The binder covers a mixed surface on an ADF-H domain-containing protein from Spiruromorpha. A target helix offers small and nonpolar side chains alongside arginines, a lysine and asparagines, while loops near the start of the chain add aromatic groups. The binder is a three-helix minibinder of 74 residues. All structures and binding effects described here come from computation, with no experimental measurement behind them.

Target sequence: MLIKGLFLPIFDWTVHGAVEMGTLKICAVPADVKDELERFRFSRKRSTNALILKIDPVKQLIVLDRKLENCDPSVISDELPVQQPRYIVISYERVHDDGRLSYPLCLILYSPPGCCPQLRVMYAGSRNNLAKECQLNKNLEIREADELTKELLESKL

Starting binder: SDDDEKEKKMILAYFQKLLFQAKNLKGFTEEDKHKLQKLYAELMEALDKDDEDKIVDIAEDFTEIIDEAQEKDQ

Structure prediction before any mutation:
């Protein structure tokens, strides 16, 4: 087992210089993506809309991958790559029992098994920072694309 | 394989960087330290067992503790 031969540097609070501080591990949200997220949050569109974001693992930056307008959750699910993680910012058109419409916002981490574990870790580790930058209070995780359903969204939103 | 070991070393380096960040936070409590110590032990076990989903869960828990400590650090 490749890892079994690694005794820690364990839980050594003096671990220092193993990775240079100039290498950012929590991925930043660059200004152009922040601007796109702001436009998305304040959009007046009366439909389900989504932004799909990804991490550039070399630059450790969050970038826009796709922009989907007037879409069902199944359309968003179909756009997700089989073995690569993504973030999804969704504005979901919810019809309440009394006919009232609302457009709750949600950040979804799509983290499928079978892709690079380092990449899955980077997405998991950067999720809360992205939620803060987007001013999104609700965030969810799915591990299979077909979990992204109307039923899921209505149960969680 | 060599790619597999390289990948695990990169995951370990990621967590070591988070630990370095955590020790420098003024809002980082002794309770936070114990939580991270436990998570790090679980990480080493998950790496040994190739438990990918557990590694990802630990990354989320790890960064949540650090984020909360940063909020207190102002």
């Amino acid at each position: 087992m490749l890892i079994k031969g690694l005794f820690l540097p364990i839980f050594d609070w003096t671990v220092h210089g193993a990775v240079e501080m100039g290498t950012l591990k929590i991925c930043a949200v660059p200004a152009d993506v922040k601007d796109e997220l702001e436009r998305f949050r304040f959009s007046r569109k009366r439909s389900t809309n989504a932004l799909i974001l990804k991490i550039d693992p070399v630059k450790q930056l969050i970038v826009l991958d796709r922009k989907l307008e007037n879409c069902d959750p199944s359309v968003i699910s179909d756009e997700l790559p089989v073995q690569q993680p993504r973030y999804i910012v969704i504005s979901y058109e919810r019809v309440h029992d009394d006919g009232r419409l609302s457009y709750p916002l949600c950040l979804i981490l799509y983290s499928p098994p079978g892709c690079c574990p380092q990449l899955r870790v980077m997405y998991a580790g950067s999720r809360n920072n992205l939620a803060k930058e987007c001013q999104l209070n609700k965030n969810l995780e799915i591990r299979e694309a077909d979990e992204l359903t109307k039923e899921l969204l209505e149960s969680k939103l | 394989s060599d790619d597999d070991e390289k990948e695990k070393k990169m995951i370990l380096a990621y967590f070591q960087k988070l630990l370095f960040q955590a020790k420098n936070l003024k809002g980082f409590t002794e309770e936070d330290k114990h939580k991270l110590q436990k998570l790090y032990a679980e990480l080493m076990e998950a790496l040994d067992k190739d438990d990918e989903d557990k590694i990802v869960d630990i990354a989320e828990d790890f960064t949540e503790i650090i984020d909360e400590a940063q909020e207190k650090d102002q």

Binder helix 3 runs along the target from Pro117 to Lys132, helix 1 reaches target Pro117, Val121 and Lys25, and helix 2 meets target Phe11 and Trp13. Each variant makes one swap in the current lead, the best binder so far, and is compared with it.

## Variant 1: Glu60Asp

Binder Glu60 rests on target Ala124 and forms a salt bridge with Arg127, close to the like charge of Glu141. With aspartate here, the design is predicted to bind worse. No reliable pose emerges, so we can only suspect that the shorter side chain reaches its partners poorly in this setting.

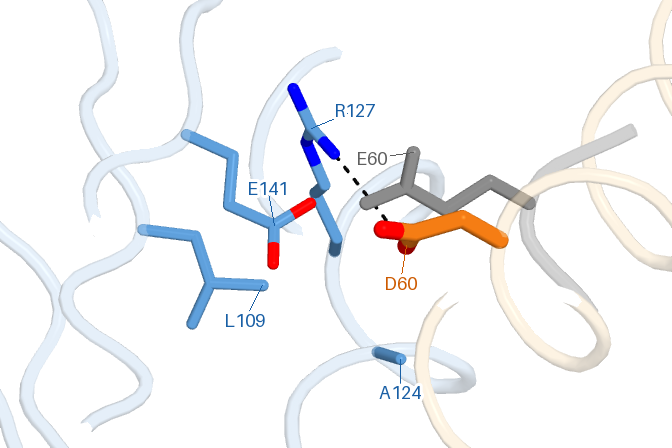
Glu60Asp near target Ala124, Arg127 and Glu141, with the old side chain gray, the new one orange and target residues blue. These views use one predicted model apiece and draw its polar contacts as dashes; the text goes by what most predictions agree on, which may be fewer bonds.

## Variant 2: Val56Trp

Val56, in helix 3, lies against target Arg120. The swap is predicted to destabilize the complex. The binder's placement becomes uncertain, perhaps because a large indole cannot fit in the space that valine fills.

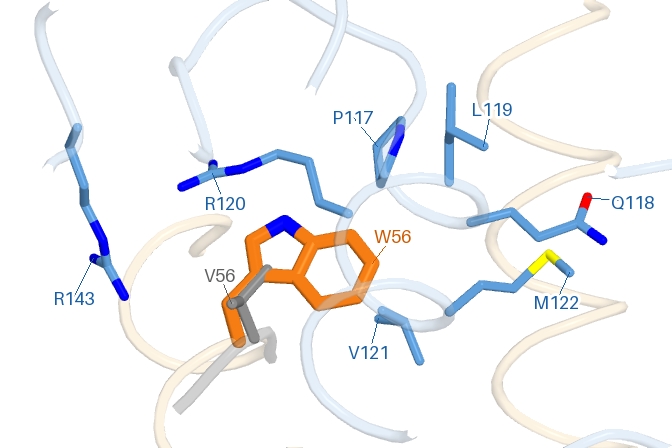
Val56Trp laid onto the earlier design's pose, with target Arg120, Val121 and Arg143.

## Variant 3: Tyr40Trp

In helix 2, Tyr40 leans on target Phe11. Tryptophan is predicted to be tolerated, leaving the lead unchanged. It keeps Phe11 and adds target Ile10, while binder Asp67 gains a salt bridge with target Lys132. Either aromatic ring seems to serve, and extra contacts need not bring a gain.

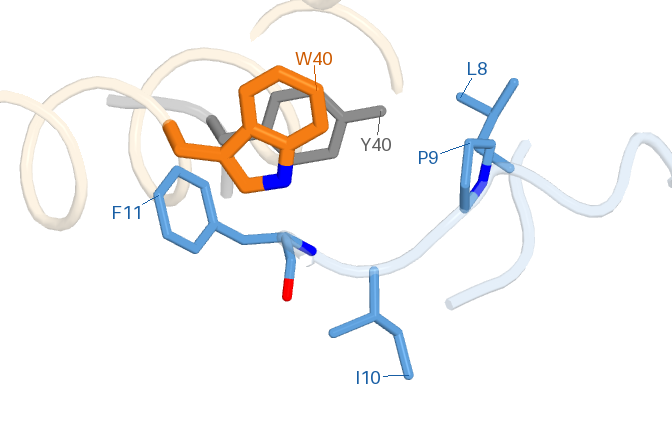
Tyr40Trp beside target Ile10 and Phe11.

## Variant 4: Ala59Asn

The methyl group of binder Ala59 touches target Val121. The modelled interaction gets weaker, and the variant has no dependable pose. A larger, polar amide is plausibly a poor match for this close nonpolar contact.

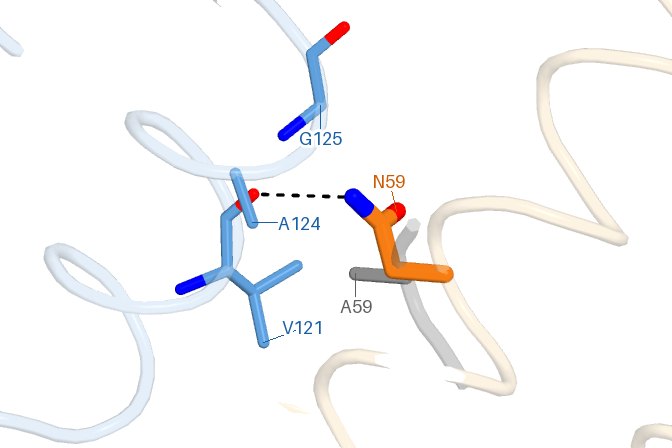
Ala59Asn with target Val121, Ala124 and Gly125.

## Variant 5: Glu64Ala

Glu64, further along helix 3, only grazes target Asn128. Predicted binding stays about the same. Alanine grazes Asn128 too, and binder Glu52 stops packing against target Arg120. The carboxylate at position 64 appears to contribute little.

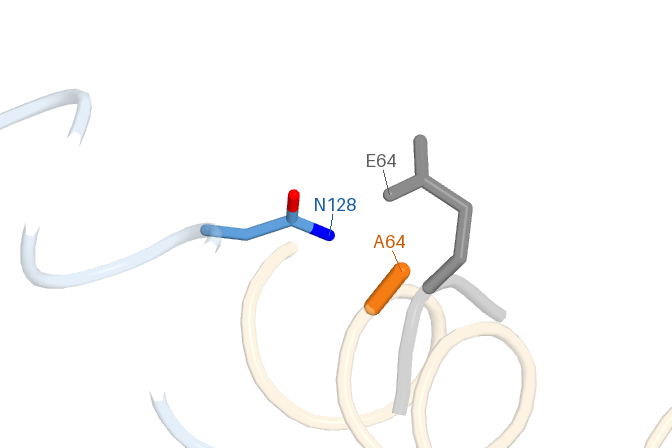
Glu64Ala next to target Asn128.

## Variant 6: Tyr14Phe

Tyr14 projects from helix 1 onto target Lys25 and Val121. Removing its hydroxyl is predicted to strengthen binding, and this variant becomes the current lead. Phe14 keeps those neighbours and also reaches target Leu24 and Ile26. Elsewhere, binder Asp67 gains a hydrogen bond to target Asn128, and binder Leu19 loses target Trp13. A ring without a polar tip probably settles more easily into this largely hydrophobic patch.

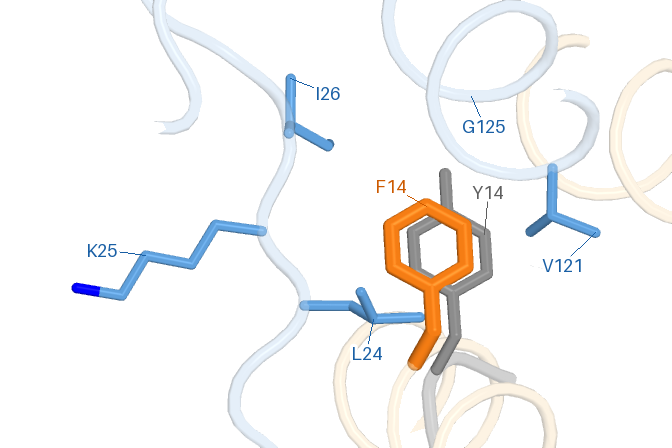
Tyr14Phe among target Leu24, Lys25, Ile26 and Val121.

## Variant 7: Asp67Gly

In the new lead, Asp67 of helix 3 hydrogen-bonds to target Asn128. The modelled interaction is essentially unchanged by glycine. The position loses steady contact with the target and the pose shifts, which suggests that the hydrogen bond was worth little.

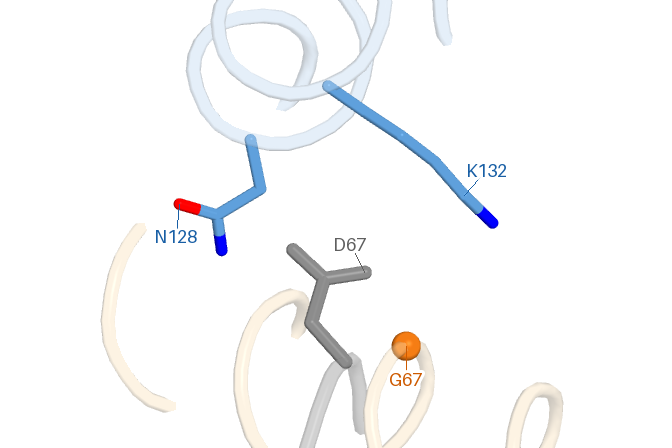
Asp67Gly near target Asn128 and Lys132.

## Variant 8: Glu71Val

Glu71, near the end of helix 3, began with a salt bridge to target Lys132 but now just brushes it. Valine is predicted to be tolerated, with no gain. It makes no lasting target contact, so little seems to be at stake at this edge.

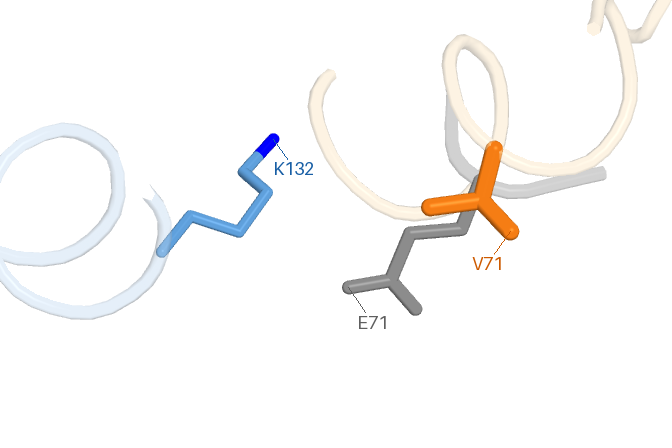
Glu71Val with target Lys132.

## Variant 9: Met44Phe

Met44 of helix 2 has no consistent target partner in the current lead. The variant is predicted to bind about equally well. Phe44 reaches Ile3, near the target's amino terminus, but this peripheral contact apparently adds little.

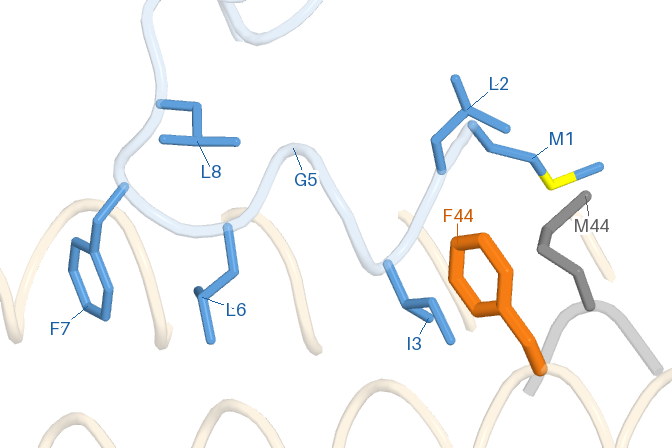
Met44Phe alongside target Ile3, Leu6, Phe7 and Leu8.

## Variant 10: Asp67Val

The lead still has Asp67, hydrogen-bonded to target Asn128. Valine is predicted to stabilize the complex and is carried forward with Phe14. It lies against target Lys132. Binder Glu60 gains a backbone hydrogen bond with target Asn128, while binder Thr63 now touches target Ile26 and hydrogen-bonds to the backbone of Gly125. Since glycine brought no gain, the benefit likely comes from adding nonpolar surface, which can pack on lysine's hydrocarbon stem, more than from removing the charge.

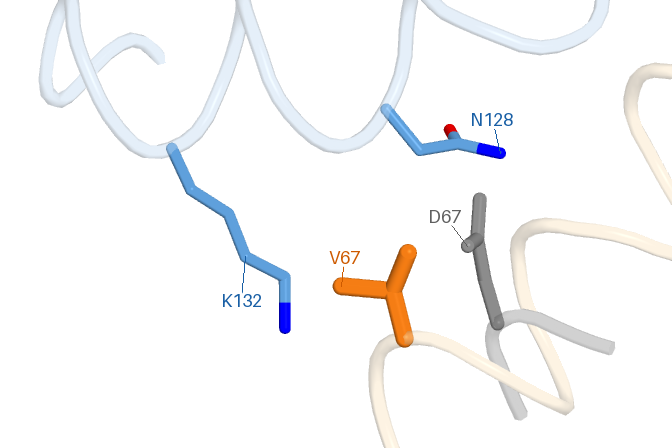
Asp67Val beside target Asn128 and Lys132.

## Variant 11: Val56Ser

Binder Val56 still sits against target Arg120. Serine is predicted to be severely damaging, and no trustworthy pose remains. A small polar group probably leaves the arginine's stem poorly covered. Taken with the tryptophan result, this points to a site that needs a nonpolar side chain of moderate size.

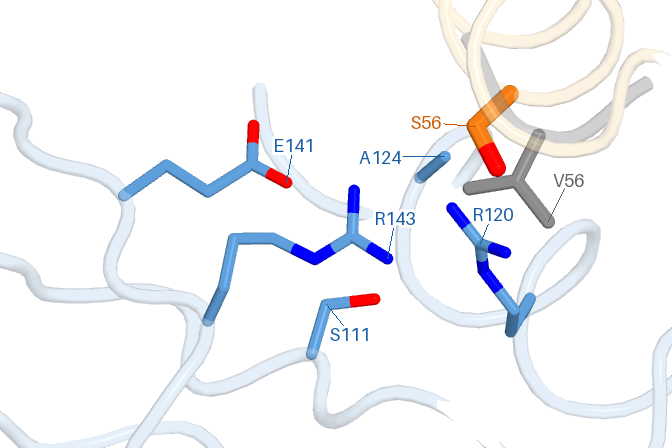
Val56Ser near target Arg120, Ala124 and Arg143.

## Variant 12: Glu52Ser

Glu52, early in helix 3, contacts target Pro117 and Arg120 and forms a salt bridge with the latter. The swap makes no appreciable difference to predicted binding. Ser52 keeps only Pro117, while binder Phe14 picks up target Gly125. The bridge may be dispensable because binder Asp53 also pairs with Arg120.

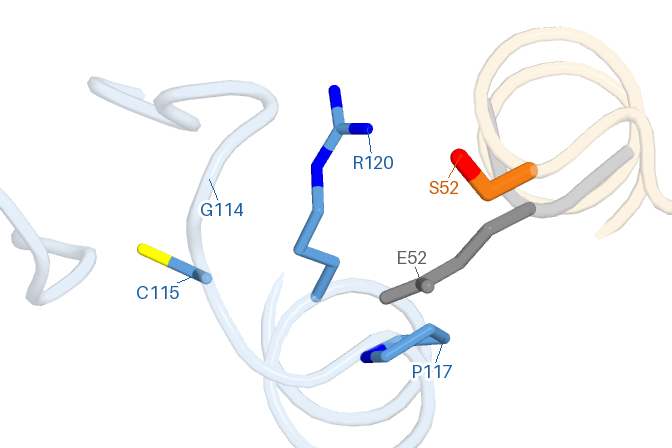
Glu52Ser with target Pro117 and Arg120.

## Variant 13: Glu60Arg

Binder Glu60 now has its backbone hydrogen bond with target Asn128, as well as the Ala124 contact, the Arg127 salt bridge and the nearby charge of Glu141. Reversing the charge is predicted to be tolerated, and the lead stands. Arg60 keeps Ala124 and Asn128 and bridges to Glu141, but lies against the like-charged Arg127. Binder Ala59 also regains target Val121. Between opposite target charges, the swap seems to trade one attraction and repulsion for another.

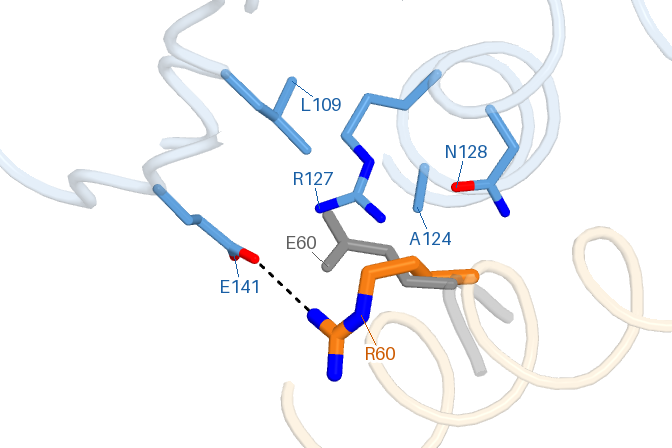
Glu60Arg among target Ala124, Arg127, Asn128 and Glu141.

## Variant 14: Gln16Tyr

Gln16 in helix 1 makes no steady contact with the target. The tyrosine variant is predicted to bind worse. Its ring only skims target Leu6, and the contacts do not explain the loss.

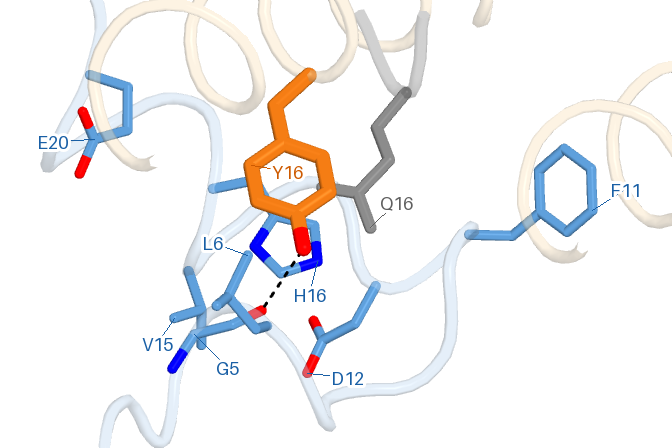
Gln16Tyr near target Leu6, Phe11 and Val15.

## Variant 15: Glu64Asp

In the current lead, Glu64 rests against target Asn128. Shortening it is predicted to weaken binding. Asp64 hydrogen-bonds to Asn128, but binder Glu60 loses its backbone hydrogen bond with that residue. Alanine was tolerated in an earlier lead, so the cost may lie in aspartate disturbing the arrangement around Asn128, or in its poorer helix propensity.

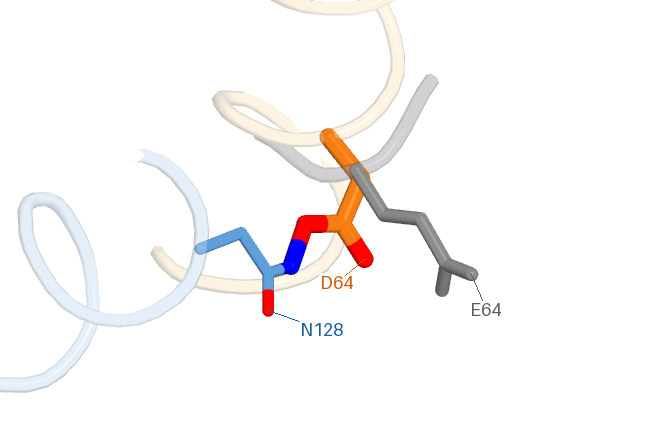
Glu64Asp next to target Asn128.

## Variant 16: Glu60Asp

The swap from the first variant returns, now in a binder carrying Phe14 and Val67, where Glu60 engages target Ala124, Arg127 and Asn128 near Glu141. The modelled interaction gets stronger, making this the current lead. Asp60 gives up Ala124, keeps the Arg127 salt bridge and the backbone hydrogen bond, and adds another hydrogen bond to Asn128. It remains near Glu141. The intervening swaps may have seated helix 3 where a shorter acid can reach both partners. The same swap can thus have opposite predicted effects in different backgrounds.

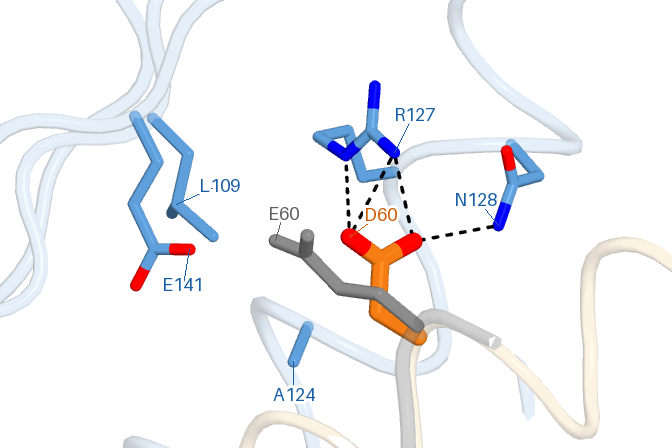
Glu60Asp with target Ala124, Arg127, Asn128 and Glu141.

## Variant 17: Ala13Phe

Ala13 of helix 1 touches target Met21. Predicted binding holds level with phenylalanine, so the swap is not kept. The ring makes only glancing contact with target Leu6, and the pose moves: binder Ile11 gains target Gln118 while binder Leu19 loses target Phe11. The added bulk seems merely to redistribute contacts.

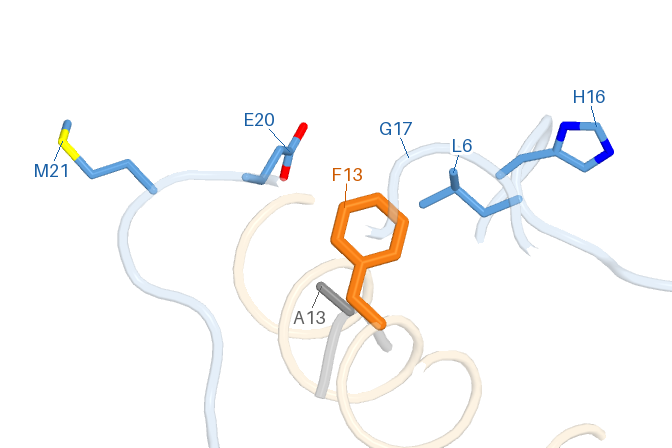
Ala13Phe near target Leu6, His16 and Met21.

## Variant 18: Glu7Met

Glu7, early in helix 1, lies against target Pro117 and Gln118. Methionine is predicted to be advantageous and joins the lead. It touches the same residues, so the contacts alone do not explain the gain. Plausibly, a flexible nonpolar chain covers the proline ring without the cost of partly burying a charge.

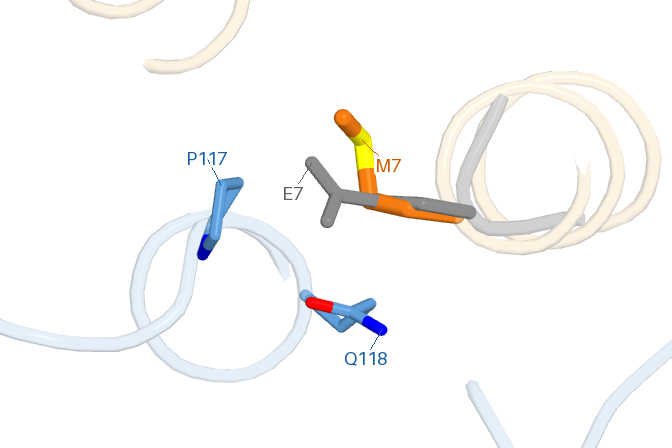
Glu7Met against target Pro117 and Gln118.

## The resulting design

The best design overall is Glu7Met + Tyr14Phe + Glu60Asp + Asp67Val. It is predicted to bind far better than the starting binder, and its interface is modelled with confidence.

Final binder: SDDDEKMKKMILAFFQKLLFQAKNLKGFTEEDKHKLQKLYAELMEALDKDDEDKIVDIADDFTEIIVEAQEKDQ

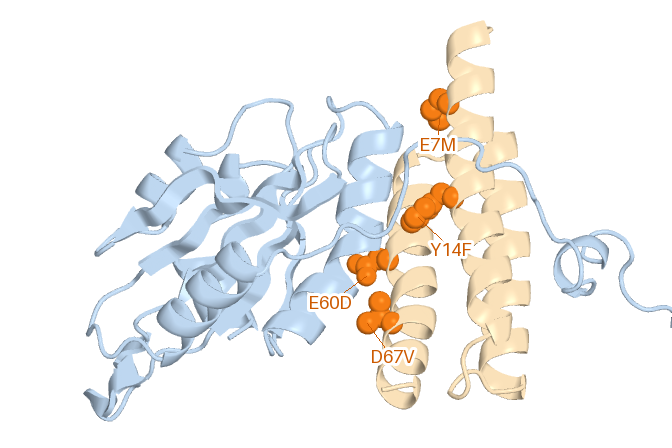
The final complex, with the target pale blue, the binder pale orange and the side chains that differ from the start as orange spheres.

## What this target wants from a binder

The predictions favor well-fitted nonpolar side chains along helices 1 and 3: methionine at 7 over target Pro117, phenylalanine at 14 against target Leu24, Lys25, Ile26 and Val121, valine at 56 on target Arg120, and valine at 67 against target Asn128, Asn129 and Lys132. Alanine is preferred to asparagine at 59.

Polar contacts complete the modelled interface. Aspartate at 60 is favored for pairing with target Arg127 and Asn128, though it helped only with Phe14 and Val67 already present. Binder Thr63 hydrogen-bonds to target Gly125 and Asn128, Asp53 bridges to target Arg120 and Arg143, and Asp57 to Arg143. Binder Leu19, Lys23, Phe28 and Lys33 gather around target Trp13. None of these supporting residues was swapped, so their individual importance is untested.

The predictions argue against a small polar or very bulky residue at 56, aspartate at 64 and tyrosine at 16. Larger aromatics at 13, 40 and 44 bring no predicted benefit, and the acids at 52 and 71 appear replaceable.